# Shaping a nanobody against ribonuclease P protein component 4

The target is ribonuclease P protein component 4 from *Caldisphaera*.

Target sequence: MKRNKLKKRSKEAKLEDLVIERIEILSNISRIETIHGNYDYSRKLNELIFRLSLKNKVKIPVNIKRSICKNCHVTLIPGVTSTIRVKSQGKFHYLTIKCKECGYIKRIPFHKDNKRY

Starting nanobody, numbered sequentially along the chain: EVQLVESGGGLVQAGGSLRLFCAASGFDFSDEYMAWLRQAPGKRREWVADIDDEGEPDYADSVKDRFTISRDNAKNTVSLQMNSLKPEDTAIYFCARQLIEDEYDDYPSGGGDNYWGQGTQVTVSS

Structure prediction before any mutation:
């Protein structure tokens, strides 16, 4: 009984694992192609990642999702296709990621100065 | 309504200079990040320069040290001084409000339609 449920979940997990493995392979290739300046190919690889995720209903790992420009779909590599800055506005701090290809900015808030209270 | 109107484009020889202007209206200009984008025939629209609400500029590597972005909040204008122009700078140049996404939002900051103007043609002959 538990074994039959584990087998069924194991088959679903195997499918999910295969899709995630393919997403990781595509992401690694897209990073390499971006480093070599092949941005259009990198964009196509990342668009395939989105299609695989949607078709198979598998969430893209967050580290991979954050590495793709939401606007132009190029792979974001700091110092190559993106810049990263920390900005402060009062008590709030933001990690600012700018895509150097299209200028899209993503801000990720965080708290840093709690010790100074 | 939001309006961004570019001007100052034209034909110039390589090594020459041009100054582009952008007149903005319909939004709180002093609170916005502003940008210049460009698009050459058959290529994607690319980022050239931007300037934040405090006047801090940033530039694409290909134009760094040749282009200078500035803003005048009293006149609601952004300008782009382009020096040492090269044939590869040939493009339609667009003034834009910067696309910004906060992690919590599904849409970029700056809202609304029409993030850029109609553009002004810059042509650099060899």

All structures here are modelled, and every effect on binding is predicted from them rather than measured.

## CDR1 and the start of CDR3

The first variant pairs Tyr33Asn with Ile100Glu, and predicted binding suffers badly. In the starting nanobody, both residues rest against the target's Ile105, and Ile100 also touches its Arg107. The variant cannot be placed reliably, but two polar side chains would plausibly make a poor cover for an isoleucine.

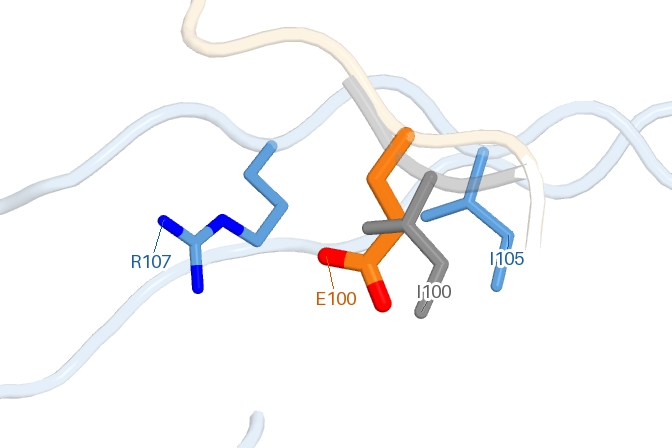
Ile100Glu near target Ile105 and Arg107, with the old side chain in gray, the new one in orange and target residues in blue. Only one of the repeated predictions is pictured each time, with dashes for its possible hydrogen bonds; the text follows the consensus of the predictions, so the two can differ.

With Gln98Tyr and Ile100Val, the binder is expected to bind much less avidly. Gln98 hydrogen-bonds to the backbone of target Gly103 and lies against target Ile105. No trustworthy pose emerges for the variant. Tyrosine may be too bulky to keep that bond, while valine shortens the packing surface at 100.

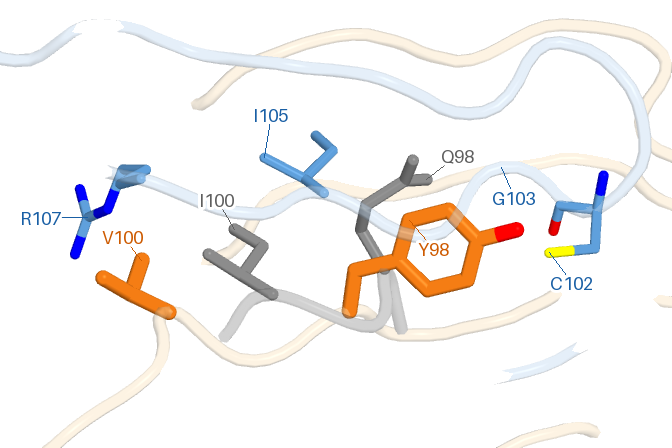
Gln98Tyr and Ile100Val laid onto the parent's pose, with target Cys102, Gly103, Ile105 and Arg107.

Leu99Tyr with Ile100Ser is predicted to be a large setback. Leu99 nestles against target Asn71 and Tyr104, and its backbone pairs with that of target Ile105. The new contacts are uncertain, so crowding at 99 and lost hydrophobic surface at 100 are both possible causes.

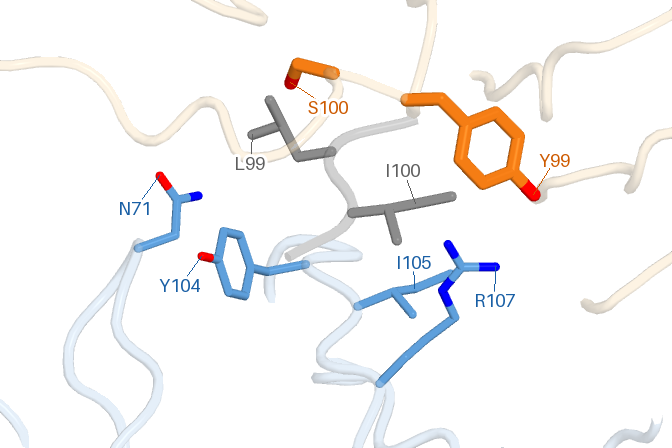
Leu99Tyr and Ile100Ser laid onto the parent's pose, with target Asn71, Tyr104, Ile105 and Arg107.

As for Ile100Lys with Glu101Trp, modelled binding suffers. The binder's Glu101 forms a salt bridge with target Lys70 and a hydrogen bond with target Tyr104. The variant has no dependable pose, but tryptophan cannot form that bridge, and lysine would bring a positive charge toward target Arg107.

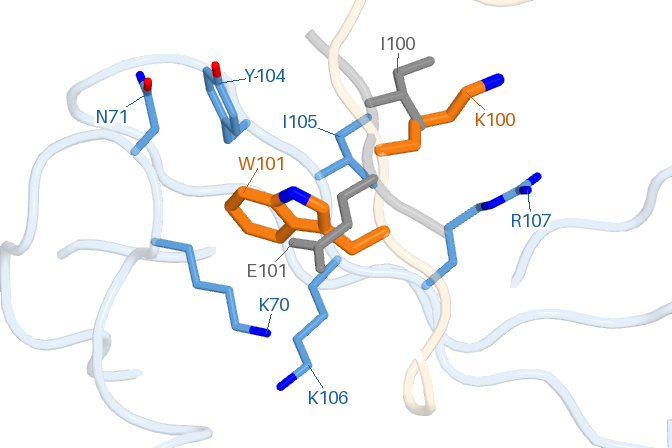
Ile100Lys and Glu101Trp, with target Lys70, Tyr104, Ile105 and Arg107.

## Further along CDR3, and across to CDR2

With Asp102Tyr and Asn114Phe, the binder is expected to bind more avidly. Position 102 trades its salt bridge with target Arg107 for a hydrogen bond to it, plus packing against both that arginine and target Tyr94. Asn114 has no stable partner, whereas Phe114 covers target Cys102 and Gly103.

The pose shifts too: binder Tyr33 gains a hydrogen bond to target Arg107, while binder Leu99 loses its packing on target Tyr104 and its backbone bond to target Ile105. Extra buried surface may explain the gain, though neither substitution can be credited alone. This variant becomes the parent sequence.

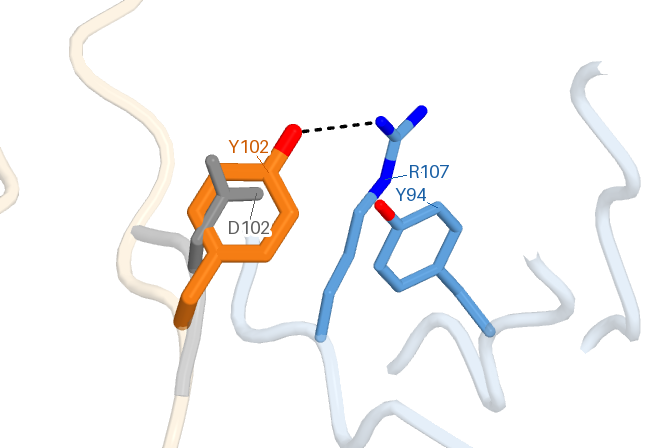
Asp102Tyr, with target Tyr94 and Arg107.

Tyr33Gln with Asp50Tyr is likely a major setback for predicted binding. In the parent sequence, Tyr33 hydrogen-bonds to target Lys87 and Arg107 and touches Ile105, while Asp50 pairs with target Lys98. The variant's placement is unresolved; losing the ring at 33, the charge at 50 or both could be responsible.

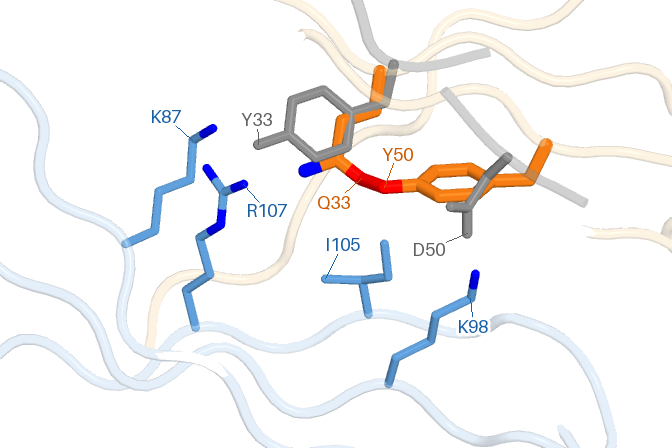
Tyr33Gln and Asp50Tyr, with target Lys87, Lys98, Ile105 and Arg107.

In the case of Asp113Gly, computed binding improves. The aspartate only grazes target Asn71 and Tyr104, the glycine only grazes the latter, and binder Tyr33 loses its packing on target Ile105. These contacts do not explain the gain, though glycine might let the loop relax. The substitution joins the parent sequence.

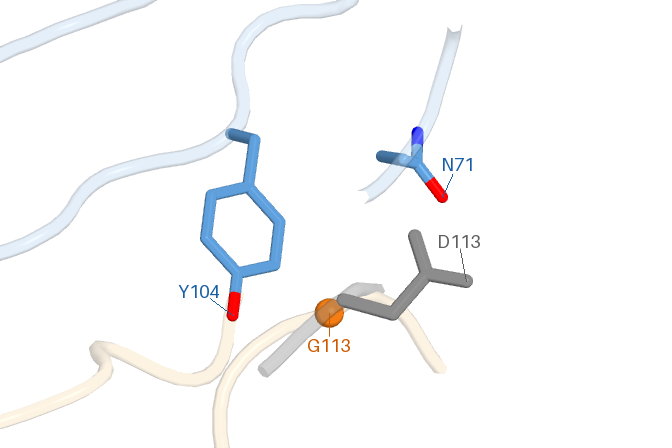
Asp113Gly, with target Asn71 and Tyr104.

With Asp50Gly, the binder is predicted to hold the target far less avidly. The salt bridge to target Lys98 is no longer possible, and no convincing pose is found. This lone substitution shows that Asp50 matters in the model, probably through its charge, although glycine could also loosen the backbone.

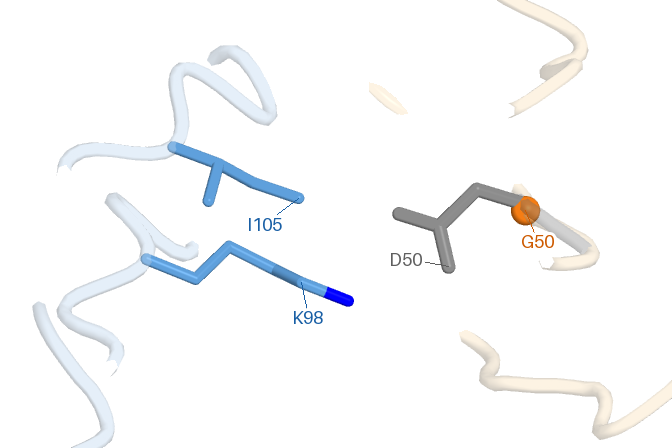
Asp50Gly laid onto the parent's pose, with target Lys98 and Ile105.

## CDR3 around target residues 102 to 109

Tyr104Ala with Phe114Ile is a predicted improvement. The binder's Tyr104 leans on target Pro109, a contact that alanine gives up. Ile114 covers target Cys102, Gly103 and Tyr104, just as phenylalanine does. Elsewhere, binder Tyr33 regains target Ile105, and binder Glu103 settles against target Ile108. Smaller side chains may let their neighbours seat better, and both substitutions are carried forward.

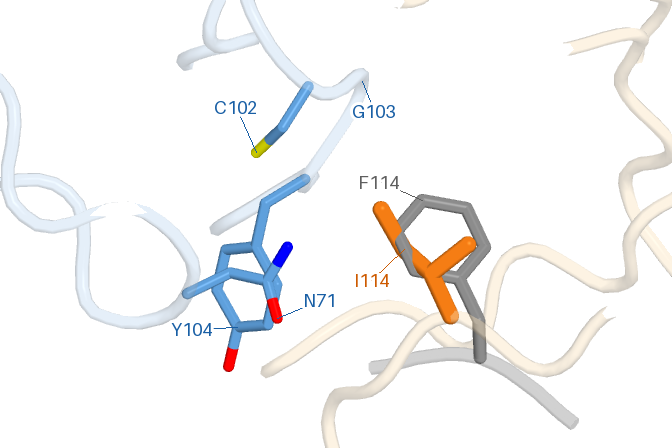
Phe114Ile, with target Asn71, Cys102, Gly103 and Tyr104.

When it comes to Glu101Ala with Ser109Met, predicted binding suffers greatly. Ala101 keeps the backbone hydrogen bonds to target Ile105 and Arg107, but loses the bridge to Lys70, the hydrogen bond to Tyr104 and the packing on Lys106. Met109 reaches target Lys70, which serine only brushes, yet offers it no countercharge. Binder Ile114 also slips off target Cys102.

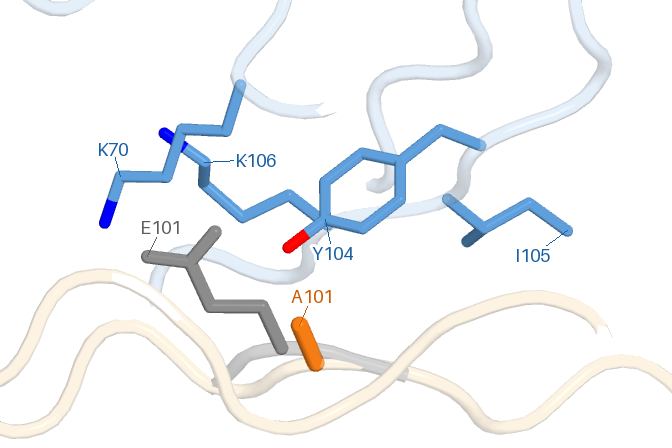
Glu101Ala, with target Lys70, Tyr104, Ile105 and Lys106.

With Gly112Trp, the binder is expected to bind far less avidly. Glycine skims target Tyr104, and tryptophan merely skims that residue and Asn71, so the contacts leave the drop unexplained. The loop may need a small or flexible residue here.

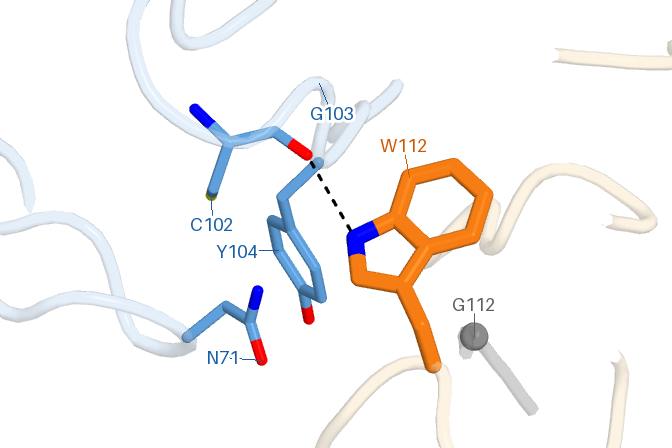
Gly112Trp, with the old binder laid onto the new pose beside target Asn71, Cys102, Gly103 and Tyr104.

Gln98Gly with Ile114Val is computed to be a large setback. Both parent residues contact the target around Gly103, and neither shorter replacement keeps a steady hold. Binder Asp58 also loses its bridge to target Arg85. New contacts elsewhere, including a bridge from binder Asp52 to target Lys87, apparently cannot compensate.

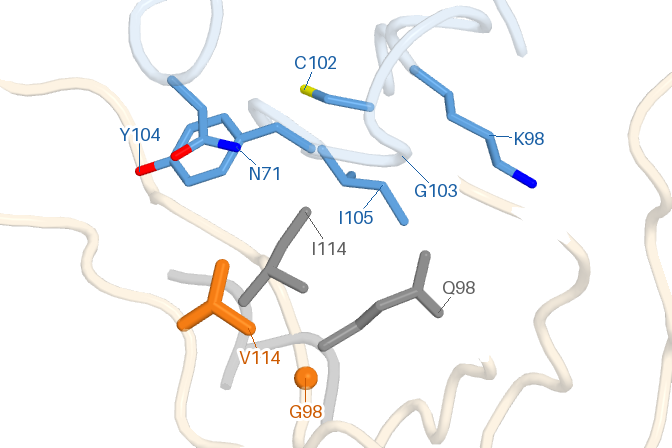
Gln98Gly and Ile114Val, with target Cys102, Gly103, Tyr104 and Ile105.

For Glu101Met with Asp105Ile, modelled binding suffers heavily. Like alanine, Met101 keeps the backbone bonds and touches target Tyr104, but lacks the hydrogen bond to it and the bridge to target Lys70. Binder position 105 goes from grazing target Pro109 to having no lasting contact. This suggests that length alone cannot replace the carboxylate at 101.

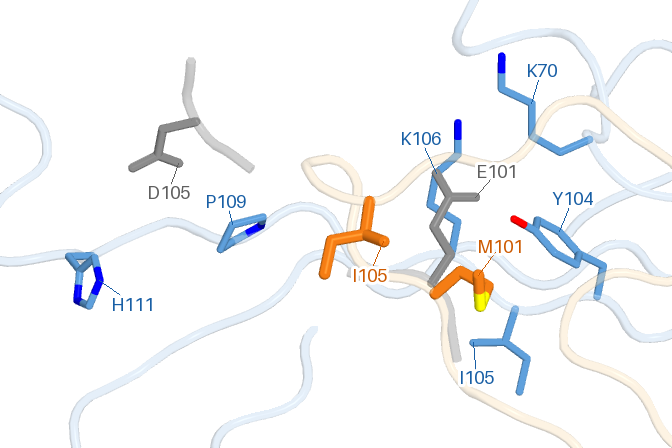
Glu101Met and Asp105Ile, with target Lys70, Tyr104, Lys106 and Pro109.

## The salt bridges and the far side of CDR3

With Asp50Trp and Glu103Ile, the binder is predicted to bind much less avidly. Trp50 exchanges the bridge to target Lys98 for packing on target Ile105. Ile103 keeps glutamate's packing and backbone bond, but not its bridges to target Arg66 and Lys106. Binder Asp58 also parts from target Arg85. Hydrophobic contact seems a poor trade for charge pairing on this basic surface.

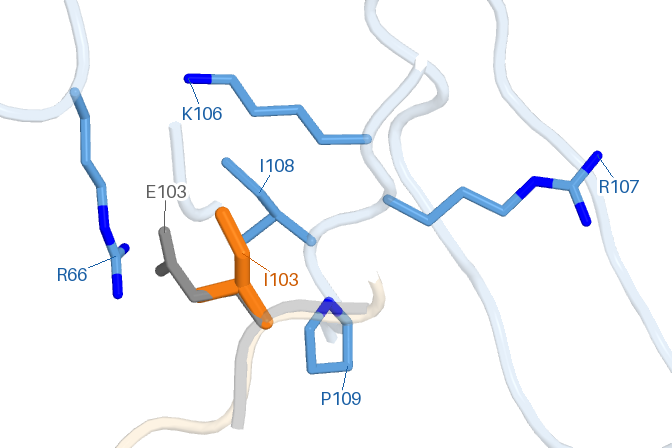
Glu103Ile, with target Arg66, Lys106, Arg107 and Ile108.

Ser109Thr with Gly112Leu is likely a severe setback for computed binding. The old residues only brush the target, and the new ones make no steady contact. The losses lie elsewhere: binder Tyr33 leaves target Ile105, Glu54 loses its bridge to target Lys87, and Ile114 leaves target Cys102. An altered loop shape could explain this, and would fit the Gly112Trp result.

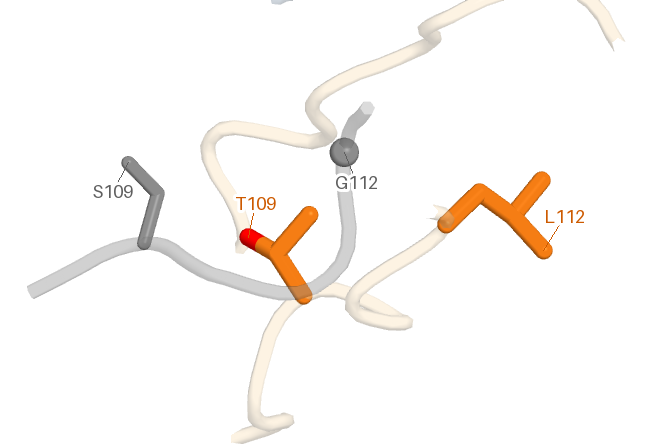
Ser109Thr and Gly112Leu, with the old binder laid onto the new pose and no target residue near enough to draw.

As for Asp50Asn with Glu101Val, predicted binding suffers sharply. The pair removes the negative partners of target Lys98 and Lys70, and the variant cannot be positioned with confidence. Asparagine nearly preserves aspartate's shape, but its effect cannot be separated from valine's.

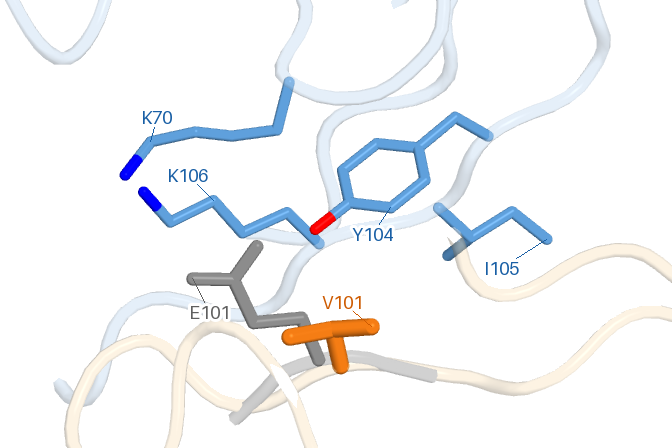
Glu101Val, with target Lys70, Tyr104, Ile105 and Lys106.

With Asp50Trp and Glu103Trp, the binder is expected to grip the target far less avidly. Bulky neutral rings replace the acids that pair with target Lys98, Arg66 and Lys106. Without a reliable pose, lost charge and crowding both remain plausible causes.

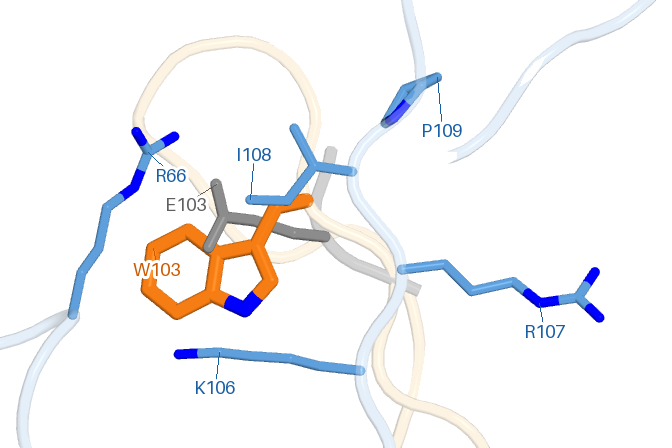
Glu103Trp, with target Arg66, Lys106, Arg107 and Ile108.

## The whole interface

The best design carries Asp102Tyr, Tyr104Ala, Asp113Gly and Asn114Ile. Its predicted binding is far better than the starting nanobody's, and its interface is modelled with confidence.

Final sequence: EVQLVESGGGLVQAGGSLRLFCAASGFDFSDEYMAWLRQAPGKRREWVADIDDEGEPDYADSVKDRFTISRDNAKNTVSLQMNSLKPEDTAIYFCARQLIEYEADDYPSGGGGIYWGQGTQVTVSS

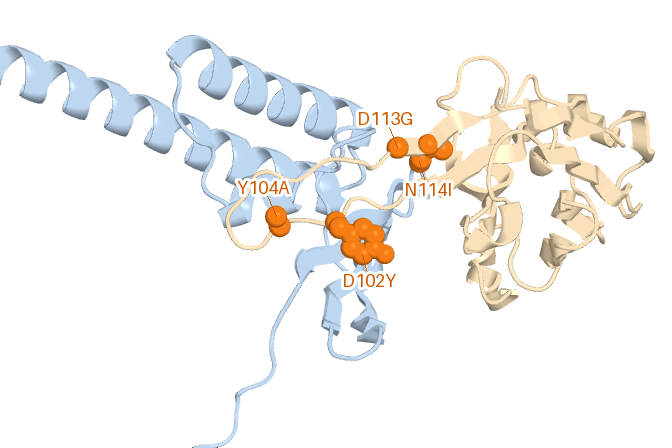
The final complex, with the target in pale blue, the binder in pale orange and side chains that differ from the start as orange spheres.

The predictions favor a binder that meets this target's basic residues with acids. Binder Asp50 pairs with target Lys98, Glu101 with target Lys70, and Glu103 with target Arg66 and Lys106. Of these, only Asp50 is tested alone. Binder Glu54, Asp58 and Asp61 add further bridges.

They also favor close packing along the target strand from Gly103 to Arg107, where binder residues 101 and 103 make backbone hydrogen bonds. Binder Tyr33, Gln98 and Ile100 surround target Ile105, the first two adding hydrogen bonds. Paired substitutions support a tyrosine at binder position 102, beside target Tyr94 and Arg107, and a hydrophobic residue at 114 large enough to reach target Cys102 and Gly103.

At binder positions 112 and 113, the predictions prefer glycine, and alanine suffices at 104. They argue against neutralizing the bridging acids, stripping away the packing around target Ile105, or adding bulk at 112.